The target is the bacterial XisI protein: MDKITEYKTIVSALVTEIAEMTPADEQAETQLIIDNERGHYLLFSVGWQQNRREYLPFVHIDIQPNGRVYIQHDGTDLKIALLLVEKGIPKQDIVLAFQAPHRRHLIGEFAVA

The starting binder is a nanobody: QLQLVESGGGLVQPGGSLRLSCEASGFSLSLGGAYWYRQAPGKQRELVAFITKGGTGTYADSVKGRFTISRDNAKNTVYLQMNSLRPEDTAIYYCAKLFKVQGTLTGIWGKGTPVTVSS

The two are predicted to dock like this:
């Protein structure tokens, strides 16, 4: 199993677990959207909070052909980057893409590109 | 299918002790921290204790020094050791796995285990 396939398995399992834990008290639906071929893993919140539209991704992870895992958005307090490290993805293969590229050097432990 | 099941509640005399257990099924408690809440009759549910993923416990002032939260990841279980129990500790105790999504608290709650402290 190559590195990219292994990372896809890890990320897919994590976003699935998060999706399963988010339904309890929401008037909005959690939609899990996976494109394994292109390496896109998203959790959307879709619905209505009374009269306010609820429509946005709250988790977005990409696995790019360079073999790195890009966290485009983490709208949870679970610290998804650290969870991925715990599941076996080295920090050097994780990019905190929600940080501007010029600020990623300040993070220190994760990949900058 | 995801469940948190509390056990260990019951009737106890003031000054006594109880150990509550909360076992998770369908998911791993190692994915972060866990909470104990309680709800006394006619009152709102209140936080009792929280344990971090790393095992650090935080407590409400009303129980600090008397209650201890701990975890056993191999058994997928969180515990609440309750010592020096008082009548005001009487409540239904709930285990919870909670996290925030877009600032809103969500997650899984157990059904609760009743604790009665009376002379």
């Amino acid at each position: 199993m190559d590195k990219i396939t292994e990372y896809k398995t890890i990320v897919s399992a994590l976003v699935t677990e998060i999706a399963e834990m988010t339904p309890a008290d929401e008037q909005a639906e959690t939609q899990l959207i996976i494109d394994n071929e292109r390496g896109h893993y998203l959790l959307f919140s879709v619905g209505w909070q009374q009269n306010r539209r609820e429509y946005l991704p709250f988790v977005h992870i990409d696995i790019q052909p360079n073999g790195r895992v890009y966290i485009q958005h983490d709208g949870t307090d679970l610290k998804i980057a650290l969870l991925l490290v715990e599941k076996g993805i080295p920090k050097q293969d994780i990019v905190l893409a929600f940080q501007a590229p010029h600020r990623r050097h300040l993070i220190g432990e994760f990949a900058v590109a | 299918q995801l469940q948190l099941v509390e056990s260990g509640g019951g009737l106890v005399q003031p000054g006594g002790s109880l150990r509550l257990s909360c076992e998770a099924s369908g998911f791993s408690l190692s994915l972060g921290g866990a909470y104990w809440y309680r709800q006394a009759p006619g009152k709102q549910r209140e936080l009792v204790a929280f344990i971090t993923k790393g095992g650090t416990g935080t407590y409400a002032d009303s129980v600090k020094g008397r209650f201890t939260i701990s975890r056993d990841n191999a058994k997928n279980t969180v515990y609440l050791q309750m010592n020096s129990l008082r009548p005001e500790d009487t409540a239904i105790y709930y285990c919870a796995k909670l996290f925030k999504v877009q600032g809103t608290l969500t997650g899984i709650w157990g059904k609760g285990t009743p604790v009665t402290v009376s002379s």

The site on XisI combines helical residues (Glu17, Ile18, Glu20, Met21, Leu83, Glu86), loops around Thr22 and from Gly75 to Leu78, and strand residues Leu56 and Phe58. Numbering is sequential along each chain, with no antibody scheme. All structures and binding outcomes here are computed, and none has been checked by experiment. Each step makes replacements in the current lead, the best binder so far; the residues they touch are the target's.

Step 1 pairs Leu31Phe in CDR1 with Gly107Thr in CDR3. Leu31 rests against Glu17, Met21 and Leu83, while Gly107 grazes Met21. Predicted binding deteriorates sharply versus the current lead. The variant has no reliable placement. Either larger side chain could crowd target Met21.

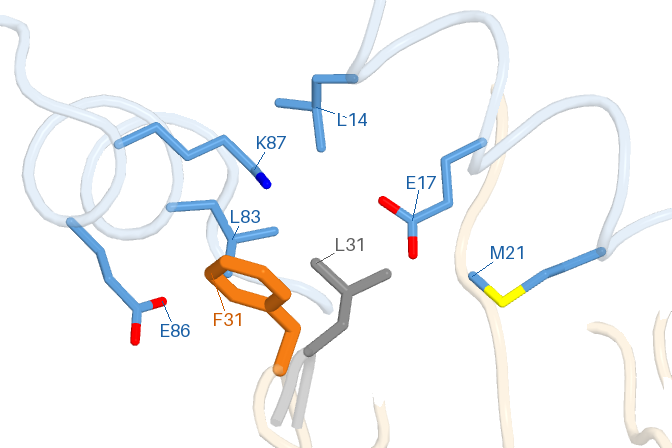
Leu31Phe is overlaid on the earlier pose, with the old side chain gray, the new one orange, and target residues including Glu17, Met21 and Leu83 blue. Dashes in these pictures mark polar contacts in a single prediction; the text follows the consensus of the predictions, so the two can differ.

Step 2 makes Gly32Asn in CDR1, where the glycine has no lasting contact. The modeled complex is strongly destabilized. No dependable pose emerges, and the contacts offer no explanation, though this version of the loop may need glycine's backbone freedom.

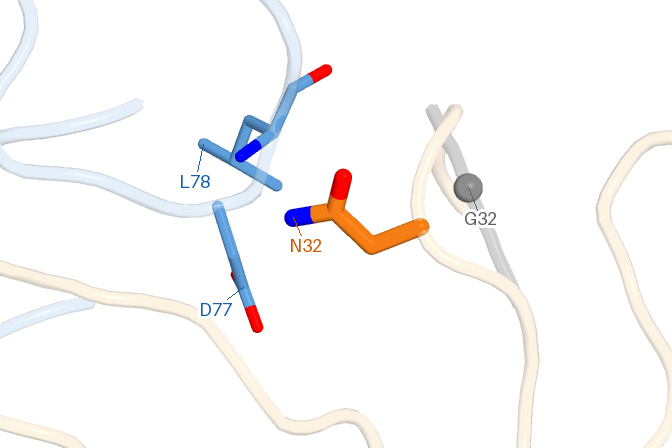
Gly32Asn is overlaid on the earlier pose beside target Asp77 and Leu78.

Step 3 combines Gln102Arg and Gly107Asp in CDR3. Gln102 lies against Leu56 and shares a backbone hydrogen bond with Gly75; Gly107 skims Met21. The predicted binding call is a large loss. The binder's position becomes uncertain, perhaps because both replacements bring charge close to nonpolar side chains.

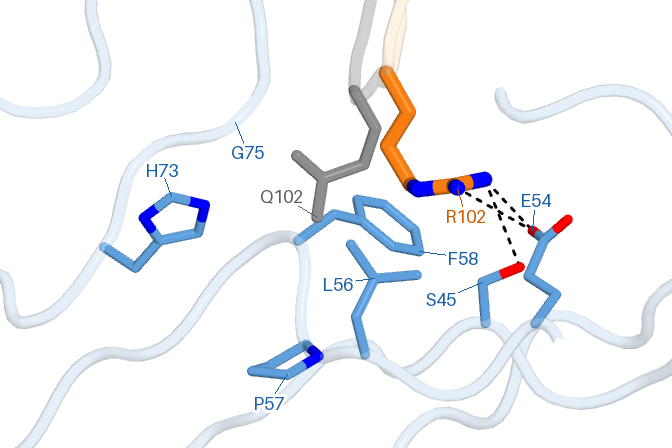
Gln102Arg is shown with target Glu54, Leu56, His73 and Gly75.

Step 4 tests Phe99Arg. This CDR3 ring nestles among Ile18, Met21, Thr22 and Leu78. Predicted binding falls far below that of the current lead, and no trustworthy pose remains. Arginine probably cannot replace the ring's packing, and burying its charge in a largely hydrophobic patch would be costly.

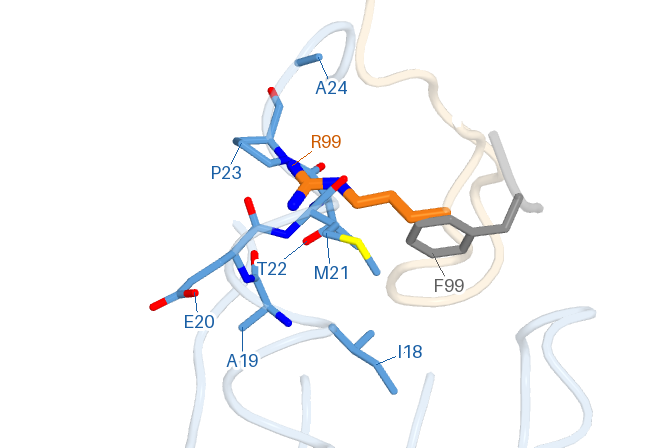
Phe99Arg is overlaid on the earlier pose near target Ile18, Met21 and Thr22.

Step 5 joins Lys53Arg in CDR2 with Lys100Val in CDR3. Lys53 forms a salt bridge with Glu86, and Lys100 lies against Asp77, hydrogen bonding to it through the backbone. When the pair is modeled, the complex is greatly destabilized and has no settled arrangement. Arginine keeps the charge, so branched valine may be disturbing the backbone bonds, but neither replacement is isolated.

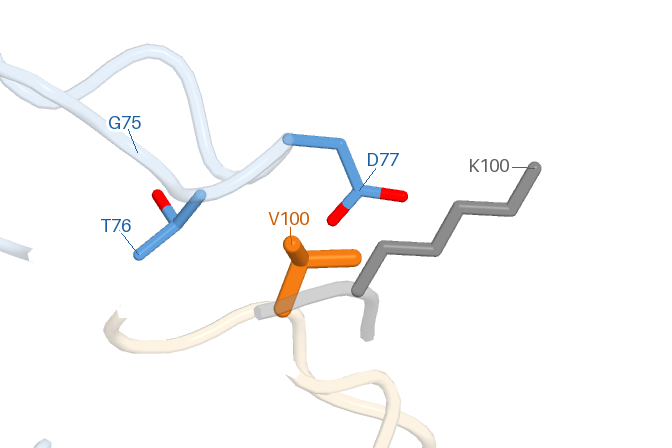
Lys100Val is overlaid on the earlier pose beside target Gly75, Thr76 and Asp77.

Step 6 makes Thr106Gln and Gly107Val in CDR3. Both old residues brush Met21, and Thr106 also just reaches Thr22. The computed call is a heavy loss, with no reliable docking geometry. Light contact need not mean spare room, and added bulk may distort this stretch of the loop.

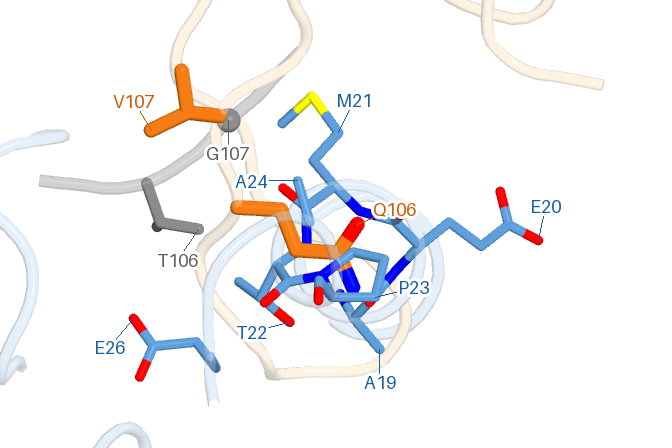
Thr106Gln and Gly107Val are overlaid on the earlier pose near target Met21, Thr22 and Pro23.

Step 7 pairs Ser30Met in CDR1 with Gln102Lys. Ser30 grazes Glu86, while Gln102 meets Leu56 and the Gly75 backbone. Predicted binding deteriorates versus the current lead, and the pose is uncertain. Positive charge may suit binder position 102 poorly, although both arginine and lysine arrive with a second replacement.

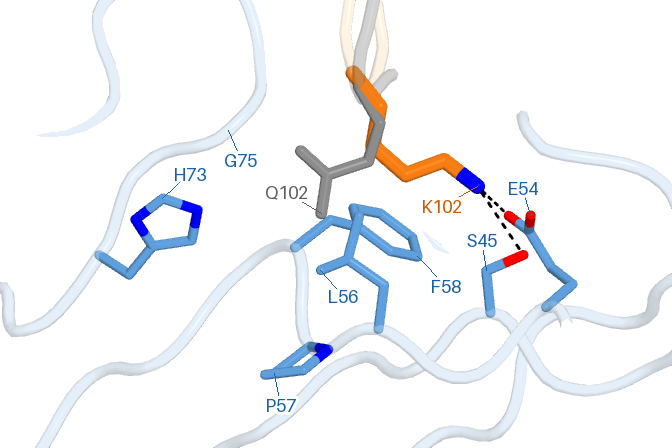
Gln102Lys is shown with target Glu54, Leu56, His73 and Gly75.

Step 8 combines Phe27His and Ser30Thr in CDR1. Phe27 leans on Met21, and Ser30 lightly touches Glu86. The modeled complex is stabilized, and both replacements carry forward. His27 only brushes Glu20, and Thr30 keeps the faint Glu86 contact. Binder Phe99 gains target Thr76, while binder Leu2 leaves Glu20. A smaller, more polar ring may let the binder settle differently, but the credit cannot be divided.

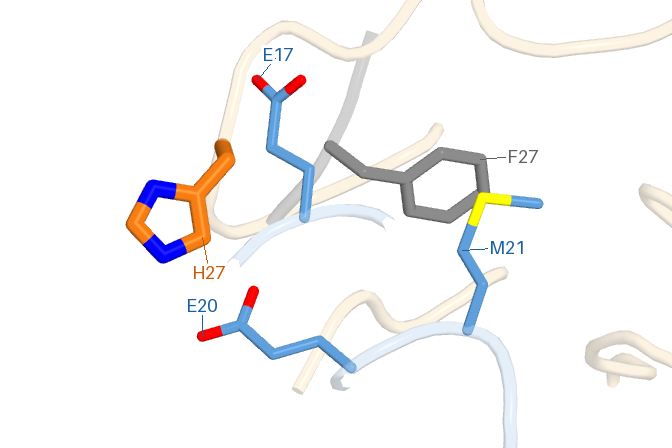
Phe27His is shown with target Glu17, Glu20 and Met21.

Step 9 tests Lys100Tyr, at the residue whose backbone bonds to Asp77. The predicted binding call is essentially no change, so the lead keeps lysine. Tyrosine preserves the same Asp77 contacts, and binder Leu31 additionally reaches Leu14. This position seems to work mainly through its backbone, which would explain why such different side chains serve alike.

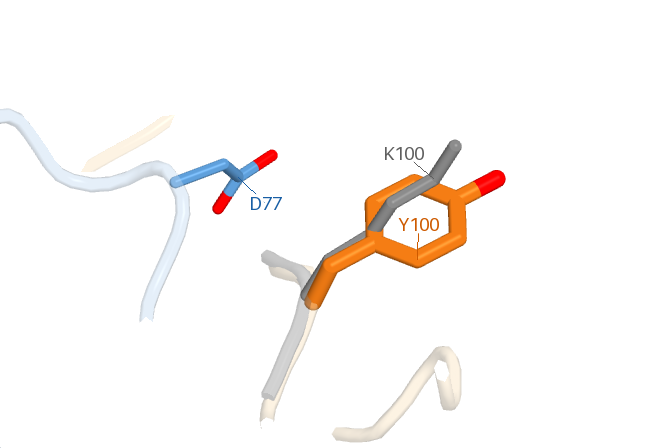
Lys100Tyr is shown with target Asp77.

Step 10 makes Lys97Trp and Val101Tyr in CDR3. Lys97 skims Met21, and Val101 sits against Phe58. Predicted binding deteriorates severely versus the current lead. No convincing pose is found, and either aromatic side chain may be too large for its space.

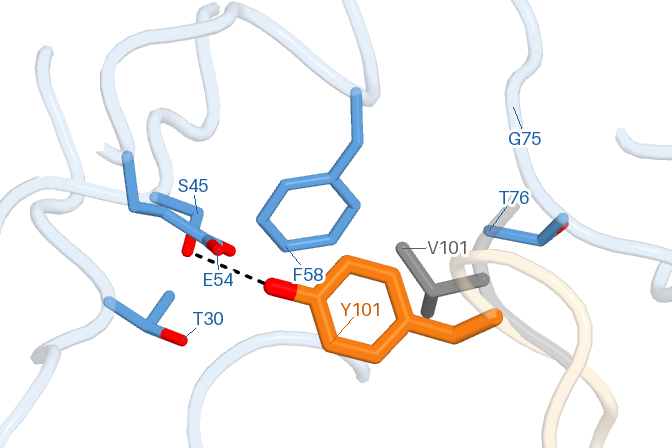
Val101Tyr is shown with target Phe58, Gly75 and Thr76.

Step 11 pairs Ser28Gln with Gly32Asn in CDR1. In the current lead, Ser28 just reaches Glu17 and Gly32 just reaches Leu78. When these are modeled, the complex is stabilized, and both are kept. Asn32 now rests on Leu78, while Gln28 has no persistent partner. Binder Gln1 and Leu2 hydrogen bond to the backbones of target Thr22 and Glu20 respectively, and binder His27 closes onto Glu20. Since Gly32Asn alone fares badly in step 2, its fit probably depends on the changed neighbors at 27, 28 or 30.

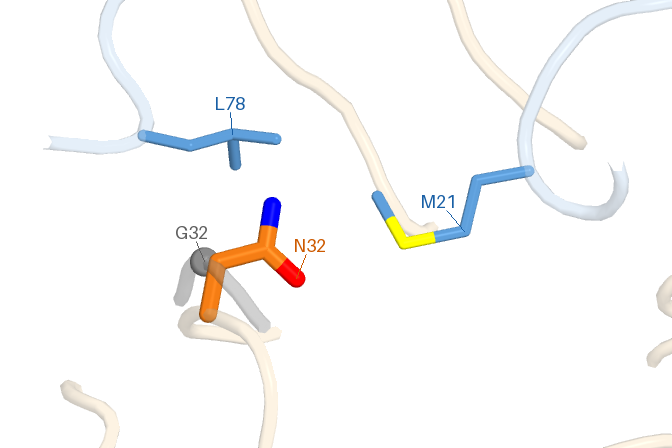
Gly32Asn is shown with target Met21 and Leu78.

Step 12 combines Gly107Pro and Ile108Thr in CDR3. Both old residues meet Met21 and Pro23, the glycine faintly and the isoleucine closely. The computed binding call is a large loss, and the binder cannot be placed reliably. Proline may force an unsuitable backbone shape, while threonine offers less hydrophobic surface.

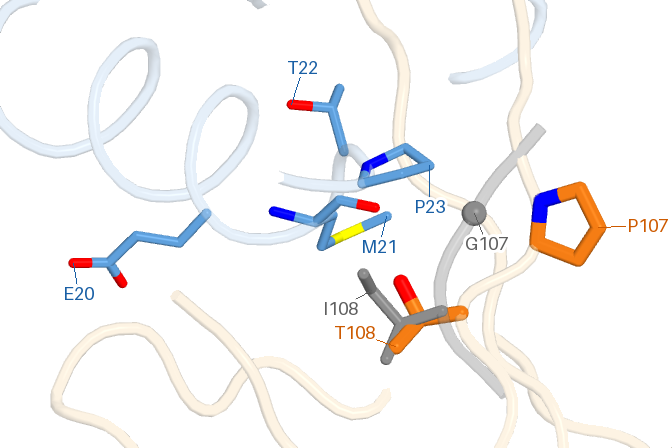
Gly107Pro and Ile108Thr are overlaid on the earlier pose near target Met21 and Pro23.

Step 13 joins Leu31Asp with Lys53Arg. Leu31 touches Glu17, Met21 and Leu83, and Lys53 pairs with Glu86. Predicted binding drops steeply versus the current lead. Arg53 keeps the salt bridge, but Asp31 holds no steady contact. The contacts that binder Gln1, Leu2 and His27 gain in step 11 disappear, though binder Leu29 finds Lys87. Aspartate is the likelier cause, as it brings negative charge to a nonpolar patch beside target Glu17.

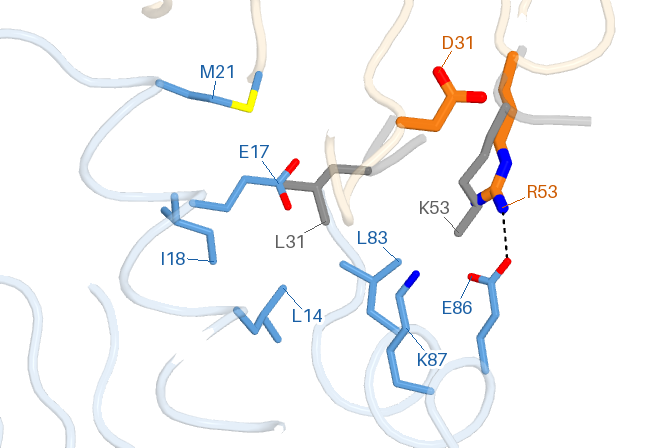
Leu31Asp and Lys53Arg are shown with target Glu17, Met21, Leu83 and Glu86.

Step 14 makes Asn32Gly and Gly107Asn. Asn32 lies against Leu78, and Gly107 brushes Met21 and Pro23. The modeled complex is strongly destabilized, with no dependable pose. Removing the Leu78 contact may contribute, but every variant that replaces binder Gly107 fares badly, suggesting a need for glycine's size or flexibility.

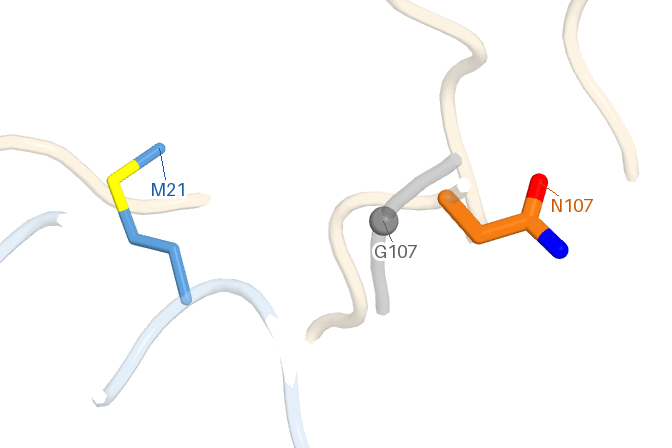
Gly107Asn is shown with target Met21.

Step 15 tests His27Lys, where the histidine rests on Glu20. The predicted binding call is a gain, and this variant becomes the current lead. Lys27 itself has no stable contact. Instead, binder Leu2 regains its packing against Glu20, and binder Gln28 lies on Glu17 and hydrogen bonds to its backbone. Removing the ring may let these neighbors approach, and a positive charge may suit the acidic surface nearby.

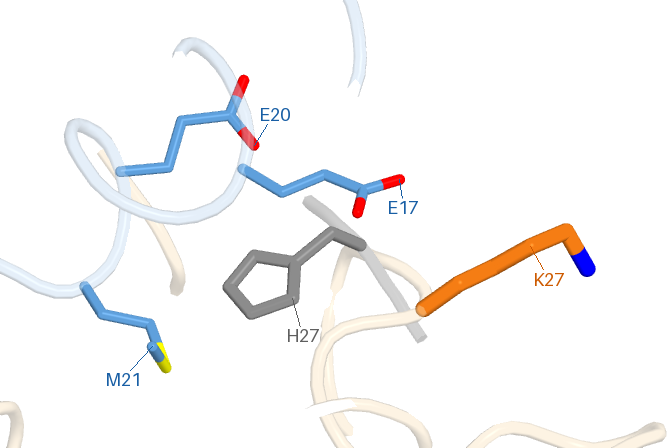
His27Lys is shown with target Glu17, Glu20 and Met21.

Step 16 pairs Phe99Glu with Ile108Met. Phe99 contacts Ile18, Met21, Thr22, Thr76 and Leu78, while Ile108 leans on Met21. Predicted binding deteriorates greatly versus the current lead. The binder adopts a different pose, with Glu99 merely grazing Pro23 and Met108 lacking a steady partner. As with arginine, a charge at 99 probably suits the hydrophobic patch poorly.

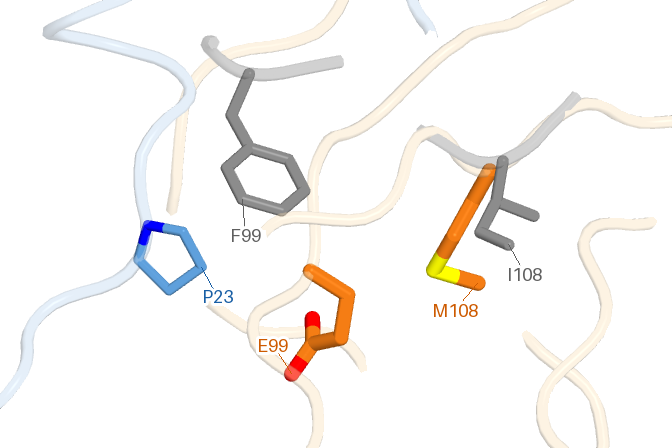
Phe99Glu and Ile108Met are shown with target Pro23, the old binder overlaid on the new pose.

Step 17 combines Phe99Leu and Ile108Ala, again replacing the ring between Ile18 and Leu78 and the isoleucine on Met21. In the model, the complex is severely destabilized. The pose shifts, Leu99 only skims Pro23, and Ala108 makes no lasting contact. Binder Leu2 loses its packing on Glu20, and binder Leu31 loses Leu14 and Met21. Both new side chains are nonpolar, so size or shape probably matters at one or both positions.

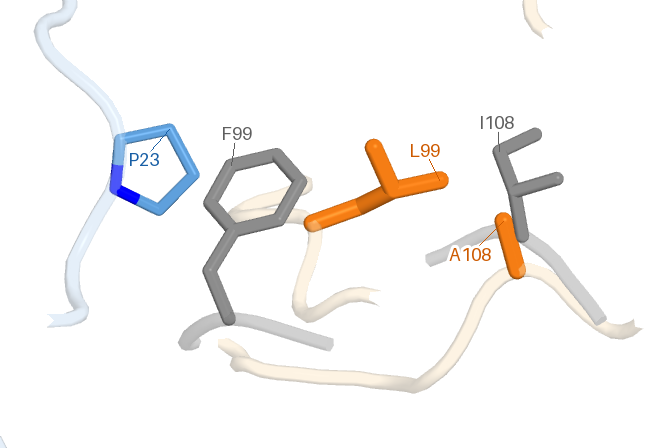
Phe99Leu and Ile108Ala are shown with target Pro23, the old binder overlaid on the new pose.

Step 18 tests Leu31Val. The leucine spans Leu14, Glu17, Met21 and Leu83. The computed binding call is a loss. Valine trades Leu14 for Leu78 and adds a backbone hydrogen bond to Glu17. Binder Leu29 and Thr30 also engage Glu17, and Lys27 forms a salt bridge with Glu20. However, binder Gln1, Leu2 and Gln28 lose hydrogen bonds to the target backbone. The shorter side chain seems to reseat CDR1, with new contacts that do not repay those lost.

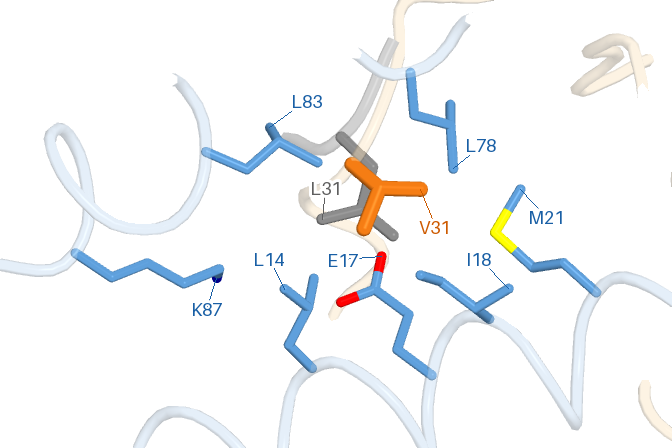
Leu31Val is shown with target Leu14, Glu17, Met21, Leu78 and Leu83.

The best design overall comes from step 15 and carries Phe27Lys, Ser28Gln, Ser30Thr and Gly32Asn relative to the start. Its interface is modeled with confidence, and its predicted binding is far better than that of the starting nanobody.

Its sequence is: QLQLVESGGGLVQPGGSLRLSCEASGKQLTLNGAYWYRQAPGKQRELVAFITKGGTGTYADSVKGRFTISRDNAKNTVYLQMNSLRPEDTAIYYCAKLFKVQGTLTGIWGKGTPVTVSS

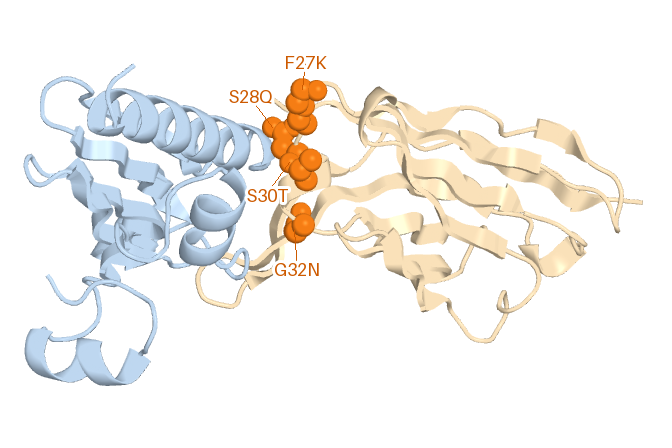
The whole final complex has the target in pale blue and the binder in pale orange, with side chains that differ from the start as orange spheres.

The predictions favor a binder that covers the hydrophobic surface around target Met21 with well-fitted nonpolar side chains: phenylalanine at 99, leucine at 31 and, on evidence from paired replacements, isoleucine at 108. Alongside, binder Val101 meets target Phe58, and the backbone at 100 and 102 bonds to target Asp77 and Gly75. Lysine or tyrosine serves at 100, while glutamine remains the choice at 102. A positive side chain at binder position 53 pairs with target Glu86.

In CDR1, the predictions favor lysine at 27 together with Gln28, Thr30 and Asn32, a combination in which Gln28 and the binder's N terminus hydrogen bond to the target backbone. They disfavor charge at 99 and a shorter or acidic residue at 31. Less directly, because these replacements come only in pairs, they argue against shrinking 99 or 108, large aromatics at 97 and 101, valine at 100, positive charge at 102, and giving up glycine at 107.